# Editing an antibody Fv against a transposase

## The starting design

The starting design is an antibody Fv modelled against a transposase from Actinomycetes, possibly just one domain of it.

Target: MRREQSYTPKFRAEAARLVIDTGRTIAGVAREIGVREALLGRWVAVERSKLDDPPEVLDADGRAELTRL

Starting design: VH: EVQLLESGGGLVQPGGSLRLSCAASGFTFSSYAMSWVRQAPGKGLEWVSAINLRGGRTYYADSVKGRFTISRDNSKNTLYLQMNSLRAEDTAVYYCVKIGGSDDGAGVNGMGSWGRGTTVTVSS VL: QSVLTQPPSVSEAPGQRVTIACSGSSSISELGIWSWYQQLPGKAPTLLIYSNDKRPSGVSDRFSGSKSGTSASLAISGLQSEDEADYYCAAFLFMDFKWVFGGGTKVTVL

A model of the two together, with the target as the first chain:
């Protein structure tokens, strides 16, 4: 278990990219790489704000939610 | 059921080019990262390349970087590997691989489904 | 020469247990997420273990994976003749989005 400040910026970015690039859930990725789900969720939000790609890890209404952002 | 069918292998001279294709069915192709893995005759497995689900990021083993290009066409459910400047050491069976699985899992790291392979032979 | 080291072969009598170790450099072992593959003669590989110790649906619980310190391990219990195959470890390095494979281990049932 580690706090957010103990992870490098590169680690945080690449962990978030793992979610985005593979289309896996935040919970699943967090468990696999051994980080807290809440931390990874924040890192994914930051990484998505840099990208134009729609997230596919959203639920059934992901298309509608993406257009509101 | 997931099906991956490679094609485009064959005999080519050193310095030549081939383009491999992999037809995917039985799953939502655009939802998964994909990979190519090769196996030289009598040898082990070697990871070659991977591509993210939308095709915007590509990754290569050092042994093929600059010579091979992975791509995908999600409207055709097809993965590609363009192989240029081929060398004898590129001789192998090339497998199309689906990375991960849905909820019953191959996680993010498992190569959960493999095609039967297509053979590339680079020889004079 | 693979980045990951496996024994080239192991053998044991039917019903017994075999263990295949796989190790790499400390950087691979620290951050690597391990998977294992079975390749039956003349066939494509199939996934046995992902995420260090998880079995995909349909894989017998005779196969188990573990990670300890700098190495990963595959165990096959209740060894059967159909387990004769080559077995490969792989480490996924998510920071670089790449896989490295071991050289393979041939399992022989005596």
């Amino acid at each position: 278990m580690r706090r957010e400040q103990s992870y490098t910026p590169k680690f945080r970015a690449e962990a978030a990219r793992l979610v985005i690039d593979t289309g896996r859930t935040i919970a699943g990725v967090a468990r696999e790489i051994g980080v807290r789900e809440a931390l990874l969720g924040r890192w994914v939000a930051v990484e998505r704000s840099k990208l134009d790609d729609p997230p596919e890890v959203l639920d059934a209404d992901g298309r509608a939610e993406l257009t509101r952002l | 059921e997931v099906q991956l069918l490679e094609s485009g292998g064959g005999l080519v001279q050193p310095g030549g080019s081939l383009r491999l294709s992999c037809a995917a069915s039985g799953f939502t192709f655009s939802s998964y990262a994909m990979s190519w893995v090769r196996q030289a005759p009598g040898k082990g497995l070697e990871w070659v390349s991977a591509i993210n689900l939308r095709g915007g990021r590509t990754y290569y083993a050092d042994s093929v970087k600059g010579r091979f290009t992975i791509s995908r066409d999600n409207s055709k459910n097809t993965l590609y590997l363009q192989m240029n400047s081929l060398r004898a050491e590129d001789t192998a069976v090339y497998y199309c691989v689906k990375i991960g699985g849905s909820d019953d899992g191959a996680g993010v790291n498992g190569m959960g489904s493999w095609g039967r392979g297509t053979t590339v032979t680079v020889s004079s | 020469q693979s980045v990951l080291t496996q024994p080239p072969s192991v053998s044991e009598a039917p019903g017994q247990r075999v263990t295949i170790a796989c190790s790499g450099s400390s950087s691979i072992s620290e951050l690597g997420i391990w998977s294992w593959y079975q390749q039956l003669p003349g066939k494509a590989p199939t996934l046995l273990i992902y995420s260090n110790d998880k079995r995909p649906s349909g894989v017998s619980d005779r196969f188990s994976g573990s990670k300890s310190g700098t190495s990963a391990s595959l165990a096959i219990s209740g060894l059967q003749s159909e387990d004769e195959a080559d077995y490969y470890c792989a480490a996924f390095l998510f920071m670089d989005f790449k896989w490295v494979f071991g050289g393979g281990t041939k399992v022989t049932v005596l």

Residues are numbered sequentially along each chain. Binder residues carry VH or VL, and unprefixed residues belong to the target. None of these binders has been made or assayed, so every structure and binding effect is a prediction.

The Fv sits against two helices and the loop between them. CDR-L3 covers the first helix, including its hydrophobic F11, A15 and L18. CDR-H2 gathers around D21, near the end of that helix. In CDR-H3, VH V108 spans L18, the loop residue R24 and the second helix's E32, which also hydrogen-bonds to VL S51.

Each step edits the working design, the best one so far, and only edits that improve it are carried forward.

## Step 1: VH Y59→H + VH S102→D

VH Y59 in CDR-H2 hydrogen-bonds to D21, while VH S102 in CDR-H3 grazes R24. The pair of edits is predicted to strengthen binding, and both enter the working design.

Neither new residue holds a steady target contact, though VH N109 gains a backbone hydrogen bond with E32. The tyrosine's bond appears dispensable, but the contacts do not clearly explain the gain.

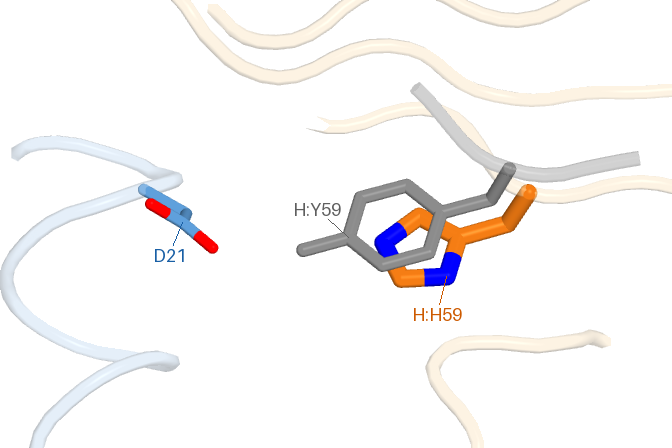
VH Y59→H near D21, with the old side chain gray, the new one orange and target residues blue. Only one of the repeated predictions is pictured each time, with dashes for its possible hydrogen bonds; only those that persist from model to model count as bonds in the text.

## Step 2: VL F94→H + VL M95→Y

In CDR-L3, VL F94 lies against F11, E14, A15, L18 and I33, and VL M95 against K10, F11 and E14. Predicted affinity falls sharply.

The pose shifts, and the histidine only brushes K10 and E14. The tyrosine meets K10 and A13 and makes a backbone hydrogen bond with E14. Both positions lose F11, so reduced hydrophobic burial is a likely cause.

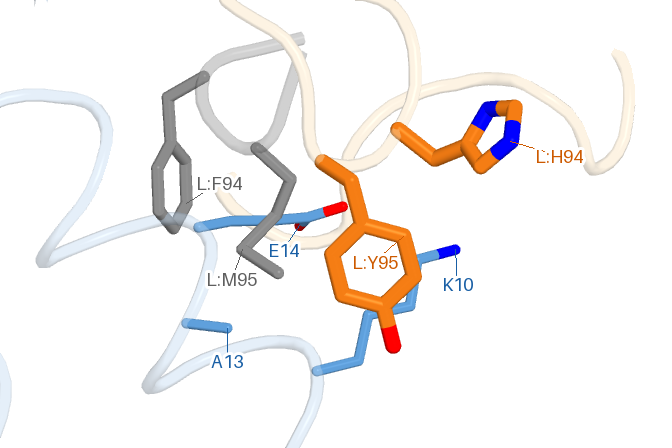
VL F94→H + VL M95→Y with K10, A13 and E14, the old binder overlaid on the new pose.

## Step 3: VH L53→P + VL F97→P

VH L53 touches D21 and T22 and shares a backbone hydrogen bond with D21. VL F97 rests on L18 and T22. These edits are predicted to weaken binding greatly.

In a shifted pose, the VH proline keeps only its packing against D21, and the VL proline just reaches E14. Proline lacks an amide hydrogen and restricts the backbone, so both loops may suffer.

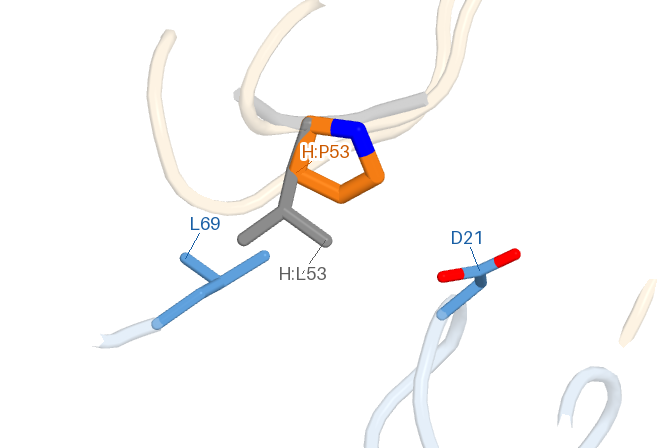
VH L53→P with D21 and L69, the old binder overlaid on the new pose.

## Step 4: VH A33→V + VH A106→Y

VH A33 in CDR-H1 touches T22, while VH A106 in CDR-H3 has no stable contact. Predicted binding is improved, and the working design takes both edits.

The valine still meets T22, perhaps filling the space more fully, and the tyrosine makes no lasting contact. Elsewhere, VH D104 gains packing and a hydrogen bond at T25, and VL L31 reaches F11. These gains may outweigh lost CDR-H1 contacts with R24 and the lost backbone bond from VH L53 to D21. Neither edit can be credited alone.

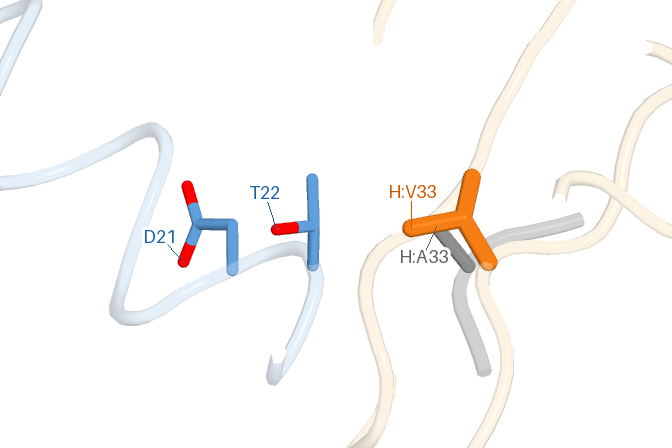
VH A33→V beside D21 and T22.

## Step 5: VH G100→R + VH V108→I

VH G100 skims R24. VH V108 contacts L18, R24 and E32, with a backbone hydrogen bond to E32. The combination is predicted to be strongly deleterious.

The isoleucine keeps its neighbours but loses that bond, the arginine only skims R24, and VH D104 releases T25. The added bulk may distort CDR-H3.

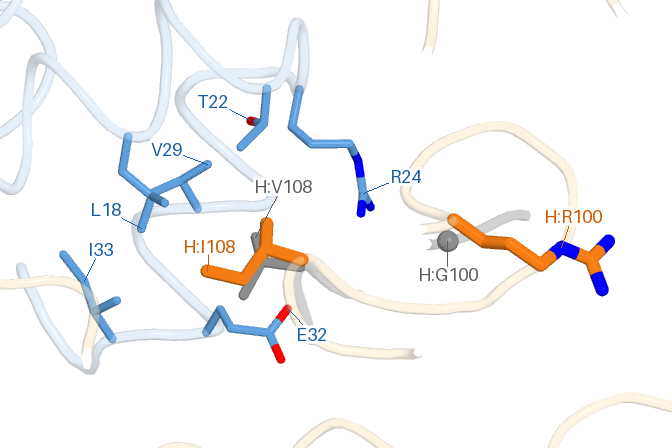
VH V108→I + VH G100→R among L18, T22, R24, V29, E32 and I33.

## Step 6: VH N52→H + VL F94→E

VH N52 hydrogen-bonds to D21, and VL F94 covers the patch around F11 and L18. Predicted affinity drops steeply.

No reliable pose emerges. A carboxylate would plausibly fit badly on a hydrophobic patch beside the acidic E14, and histidine may not reproduce the asparagine's bond.

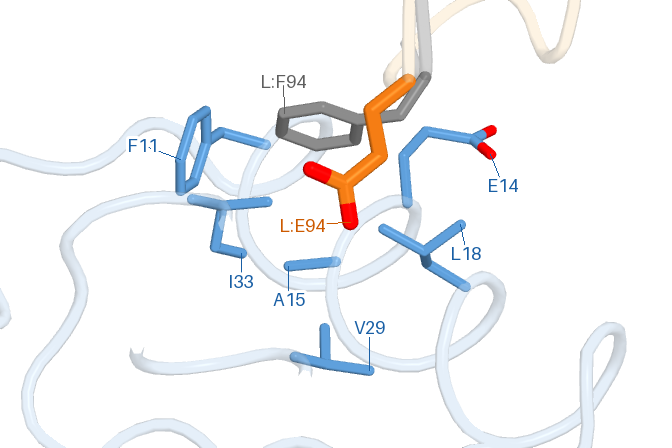
VL F94→E overlaid on the earlier pose, near F11, E14, A15, L18 and I33.

## Step 7: VH S31→P + VH G101→D

VH S31 lightly touches T22 and R24, and VH G101 makes a backbone hydrogen bond with R24. Predicted binding is reduced.

The aspartate preserves that bond, the proline meets R63, and VL L31 loses F11. Backbone bonds to D21 and K10 also appear, so the contacts offer no clear explanation.

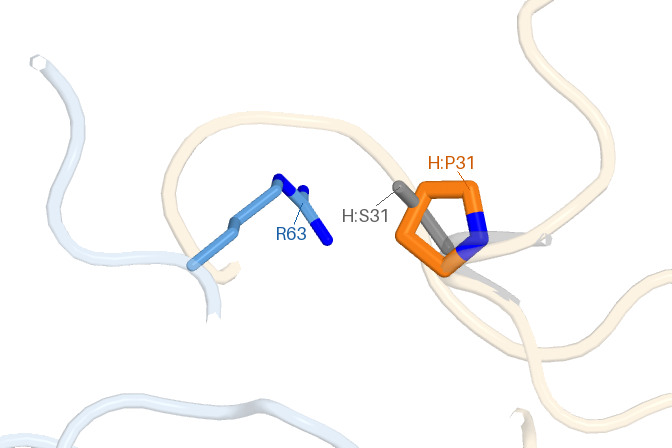
VH S31→P near R63, the old binder overlaid on the new pose.

## Step 8: VH R57→K + VH V108→I

VH R57 forms a salt bridge with D21 and lies against R17 despite their like charges. VH V108 spans L18, R24 and E32. The edits are predicted to weaken binding substantially.

The lysine touches I20 and D21 without a salt bridge, and the isoleucine loses E32. Even these conservative edits seem to miss the required geometry. Both isoleucine variants lack the backbone bond to E32.

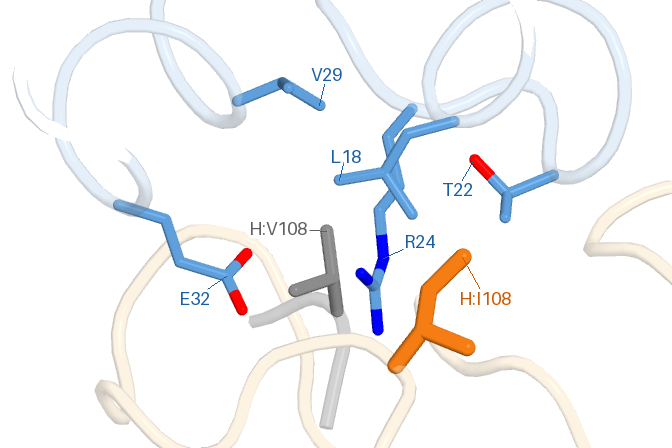
VH V108→I with L18, T22, R24, V29 and E32.

## Step 9: VH R57→L + VL S51→T

VH R57 pairs with D21, and VL S51 in CDR-L2 hydrogen-bonds to E32. Predicted affinity falls a long way.

The threonine keeps the bond and adds packing against E32. The leucine leaves D21 for R63, and VL L31 loses F11. The missing salt bridge is the likelier cause.

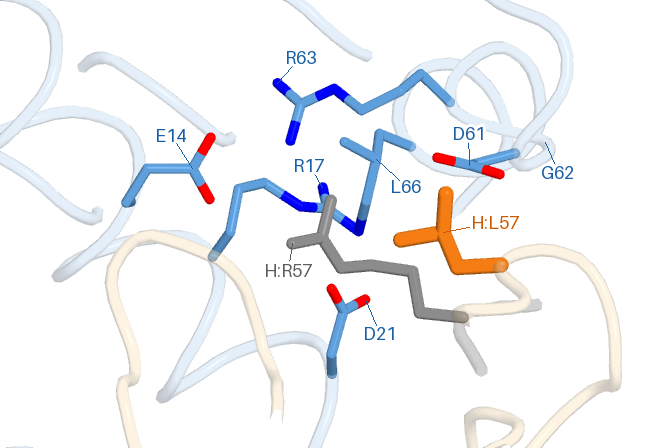
VH R57→L, with target residues including R17, D21 and R63.

## Step 10: VH Y32→R + VL F92→V

VH Y32 has a glancing contact with R24, and VL F92 rests against L18. Predicted binding is greatly reduced.

Neither replacement holds a steady contact. The pose moves, separating VH N52 from D21 and VH L53 from T22. Valine is probably too short to reach L18, and arginine may be repelled by R24.

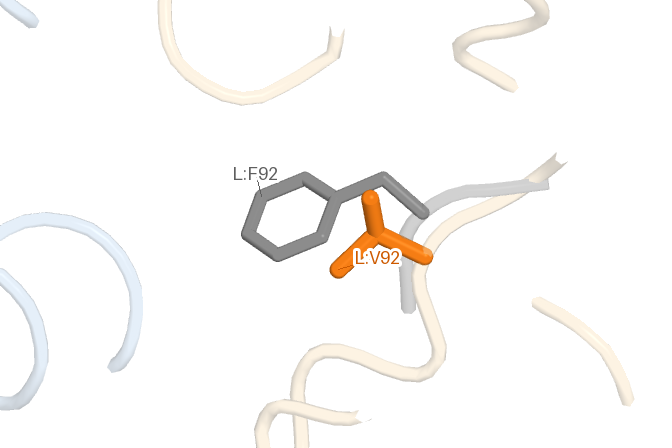
VL F92→V, the old binder overlaid on the new pose, with no target residue close enough to draw.

## Step 11: VH G105→L + VH G107→A

Both CDR-H3 glycines brush R24, and VH G107 also brushes E32. This pair is predicted to be deleterious.

The alanine settles against E32, while the leucine finds no steady partner. The pose shifts, breaking the bonds from VH G101 to R24 and VH D104 to T25. The glycines may permit a loop shape that other residues disfavor.

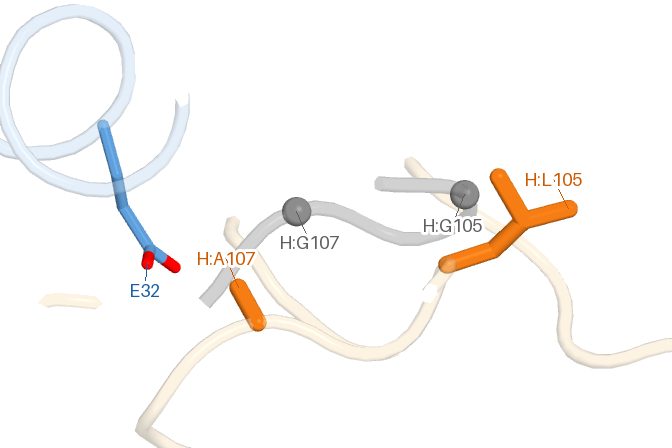
VH G107→A + VH G105→L near E32.

## Step 12: VL S51→M + VL F97→L

VL S51 bonds to E32, and VL F97 covers L18 and T22. Predicted affinity declines sharply.

The complex cannot be modelled with confidence. Methionine lacks the serine's hydroxyl, and leucine offers less surface than an aromatic ring, so either could be responsible.

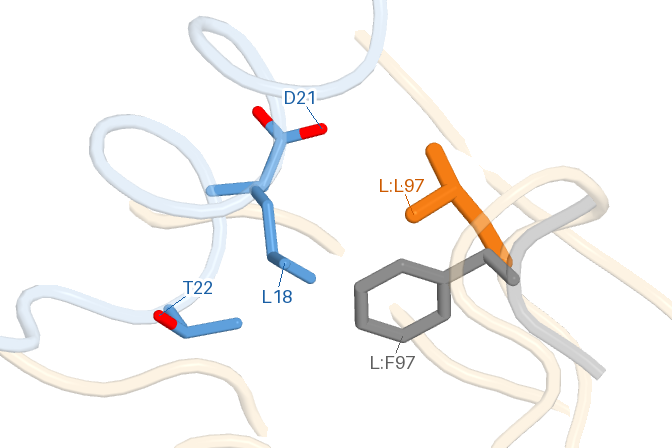
VL F97→L beside L18, D21 and T22.

## Step 13: VH V33→H + VH G107→N

VH V33 sits against T22, and VH G107 grazes R24 and E32. The edits are predicted to weaken binding severely.

The binder's placement becomes uncertain. Histidine may crowd a space that accepts alanine or valine, and asparagine may alter the turn of CDR-H3.

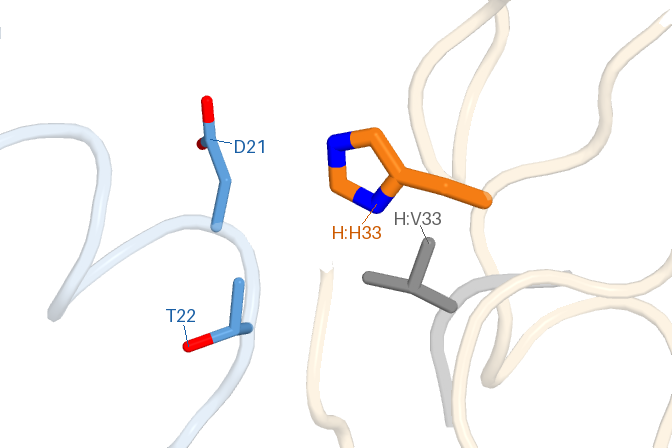
VH V33→H beside D21 and T22.

## Step 14: VH G105→S + VH G107→E

These glycines lie lightly against R24, the second also against E32. Predicted binding is much reduced.

The serine makes no steady contact. The glutamate gains a salt bridge with R31 and a backbone bond with R24, but sits beside the like-charged E32. As in step 11, VH G101 and VH D104 lose their hydrogen bonds, which again suggests that the loop's shape depends on glycine.

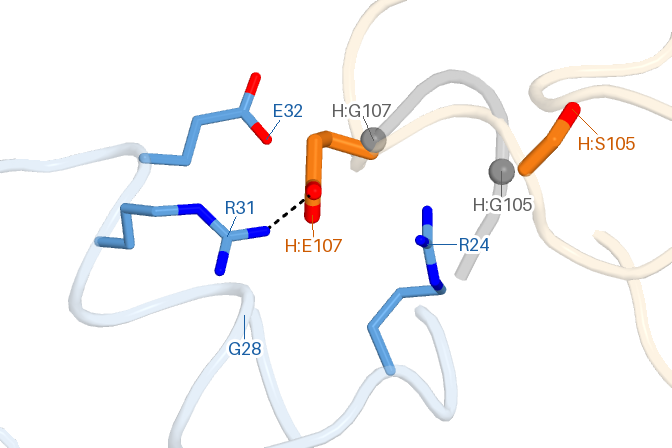
VH G107→E + VH G105→S with R24, G28, R31 and E32.

## Step 15: VL I33→R + VL F97→I

VL I33 in CDR-L1 just reaches E32 and the target's own I33, while VL F97 contacts L18 and T22. The pair is predicted to be highly deleterious.

No dependable pose is found. Proline, leucine and isoleucine in place of VL F97 all accompany large losses, suggesting that the ring matters, although each comes with a second edit.

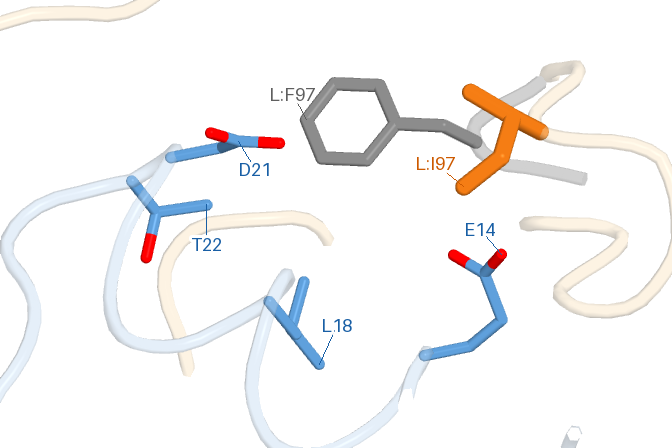
VL F97→I overlaid on the earlier pose, near E14, L18, D21 and T22.

## Step 16: VH R57→N + VL L31→E

VH R57 makes its salt bridge with D21, and VL L31 touches F11. Predicted affinity falls.

The asparagine hydrogen-bonds to D21, and the glutamate still meets F11. A neutral bond may only partly replace the salt bridge, and a charged side chain probably suits F11 less well.

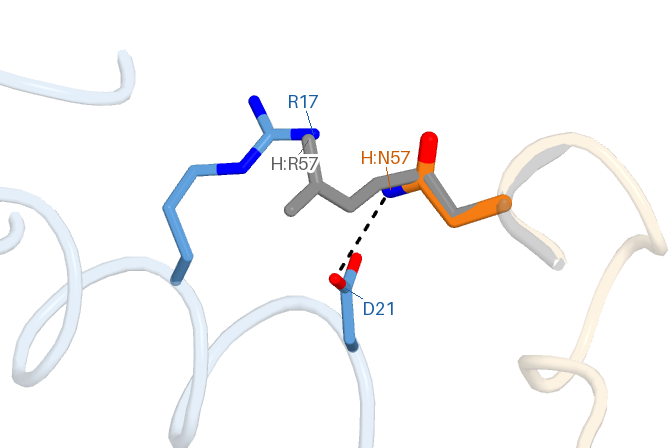
VH R57→N with R17 and D21, the old binder overlaid on the new pose.

## Step 17: VH R57→E + VH D104→I

VH R57 pairs with D21, and VH D104 hydrogen-bonds to both the side chain and backbone of T25. These edits are predicted to weaken binding drastically.

The model gives no trustworthy pose. Glutamate would likely repel D21, and an isoleucine side chain cannot hydrogen-bond to T25.

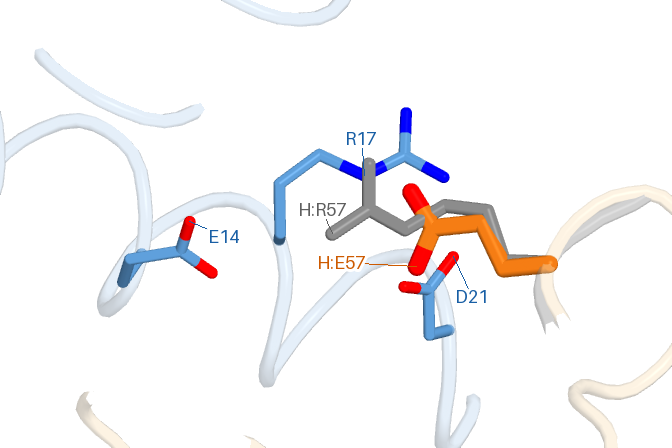
VH R57→E overlaid on the earlier pose, near E14, R17 and D21.

## The final design

The best design is the one from step 4, carrying VH A33→V + VH Y59→H + VH S102→D + VH A106→Y. Its predicted binding is greatly improved over the start, and its interface is modelled with confidence.

Final design: VH: EVQLLESGGGLVQPGGSLRLSCAASGFTFSSYVMSWVRQAPGKGLEWVSAINLRGGRTHYADSVKGRFTISRDNSKNTLYLQMNSLRAEDTAVYYCVKIGGDDDGYGVNGMGSWGRGTTVTVSS VL: QSVLTQPPSVSEAPGQRVTIACSGSSSISELGIWSWYQQLPGKAPTLLIYSNDKRPSGVSDRFSGSKSGTSASLAISGLQSEDEADYYCAAFLFMDFKWVFGGGTKVTVL

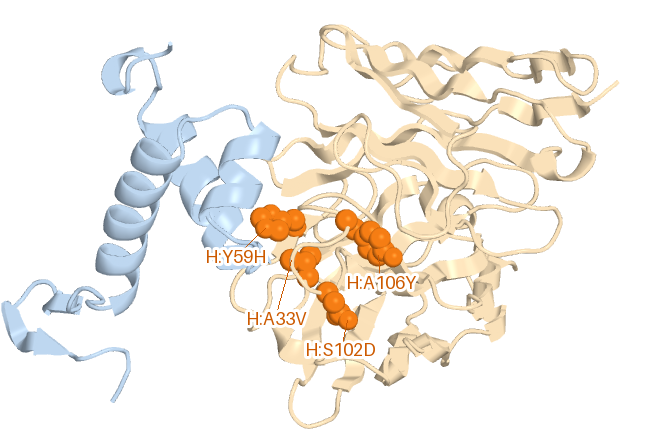
The final complex, with the target pale blue, the binder pale orange and side chains that differ from the start as orange spheres.

## What this target wants

Because the edits come in pairs, preferences at single positions remain inferences. On the first helix, the predictions favor hydrophobic cover: aromatic rings at VL F92, VL F94 and VL F97 around L18, with VL M95 and VL L31 against F11. At D21 they favor a hydrogen bond from VH N52 and a salt bridge from VH R57. Beside T22, they favor the aliphatic VH V33 and VH L53.

Along the target's loop and second helix, the preferred CDR-H3 keeps its glycines and places VH G101 at R24, the polar VH D104 at T25 and the compact VH V108 between L18 and E32. A small hydroxyl side chain, as in VL S51, suits E32.

The predictions disfavor polar or smaller replacements for the CDR-L3 rings, loss of the arginine at D21, and extra bulk at VH V108 or the CDR-H3 glycines, even when it brings a new contact.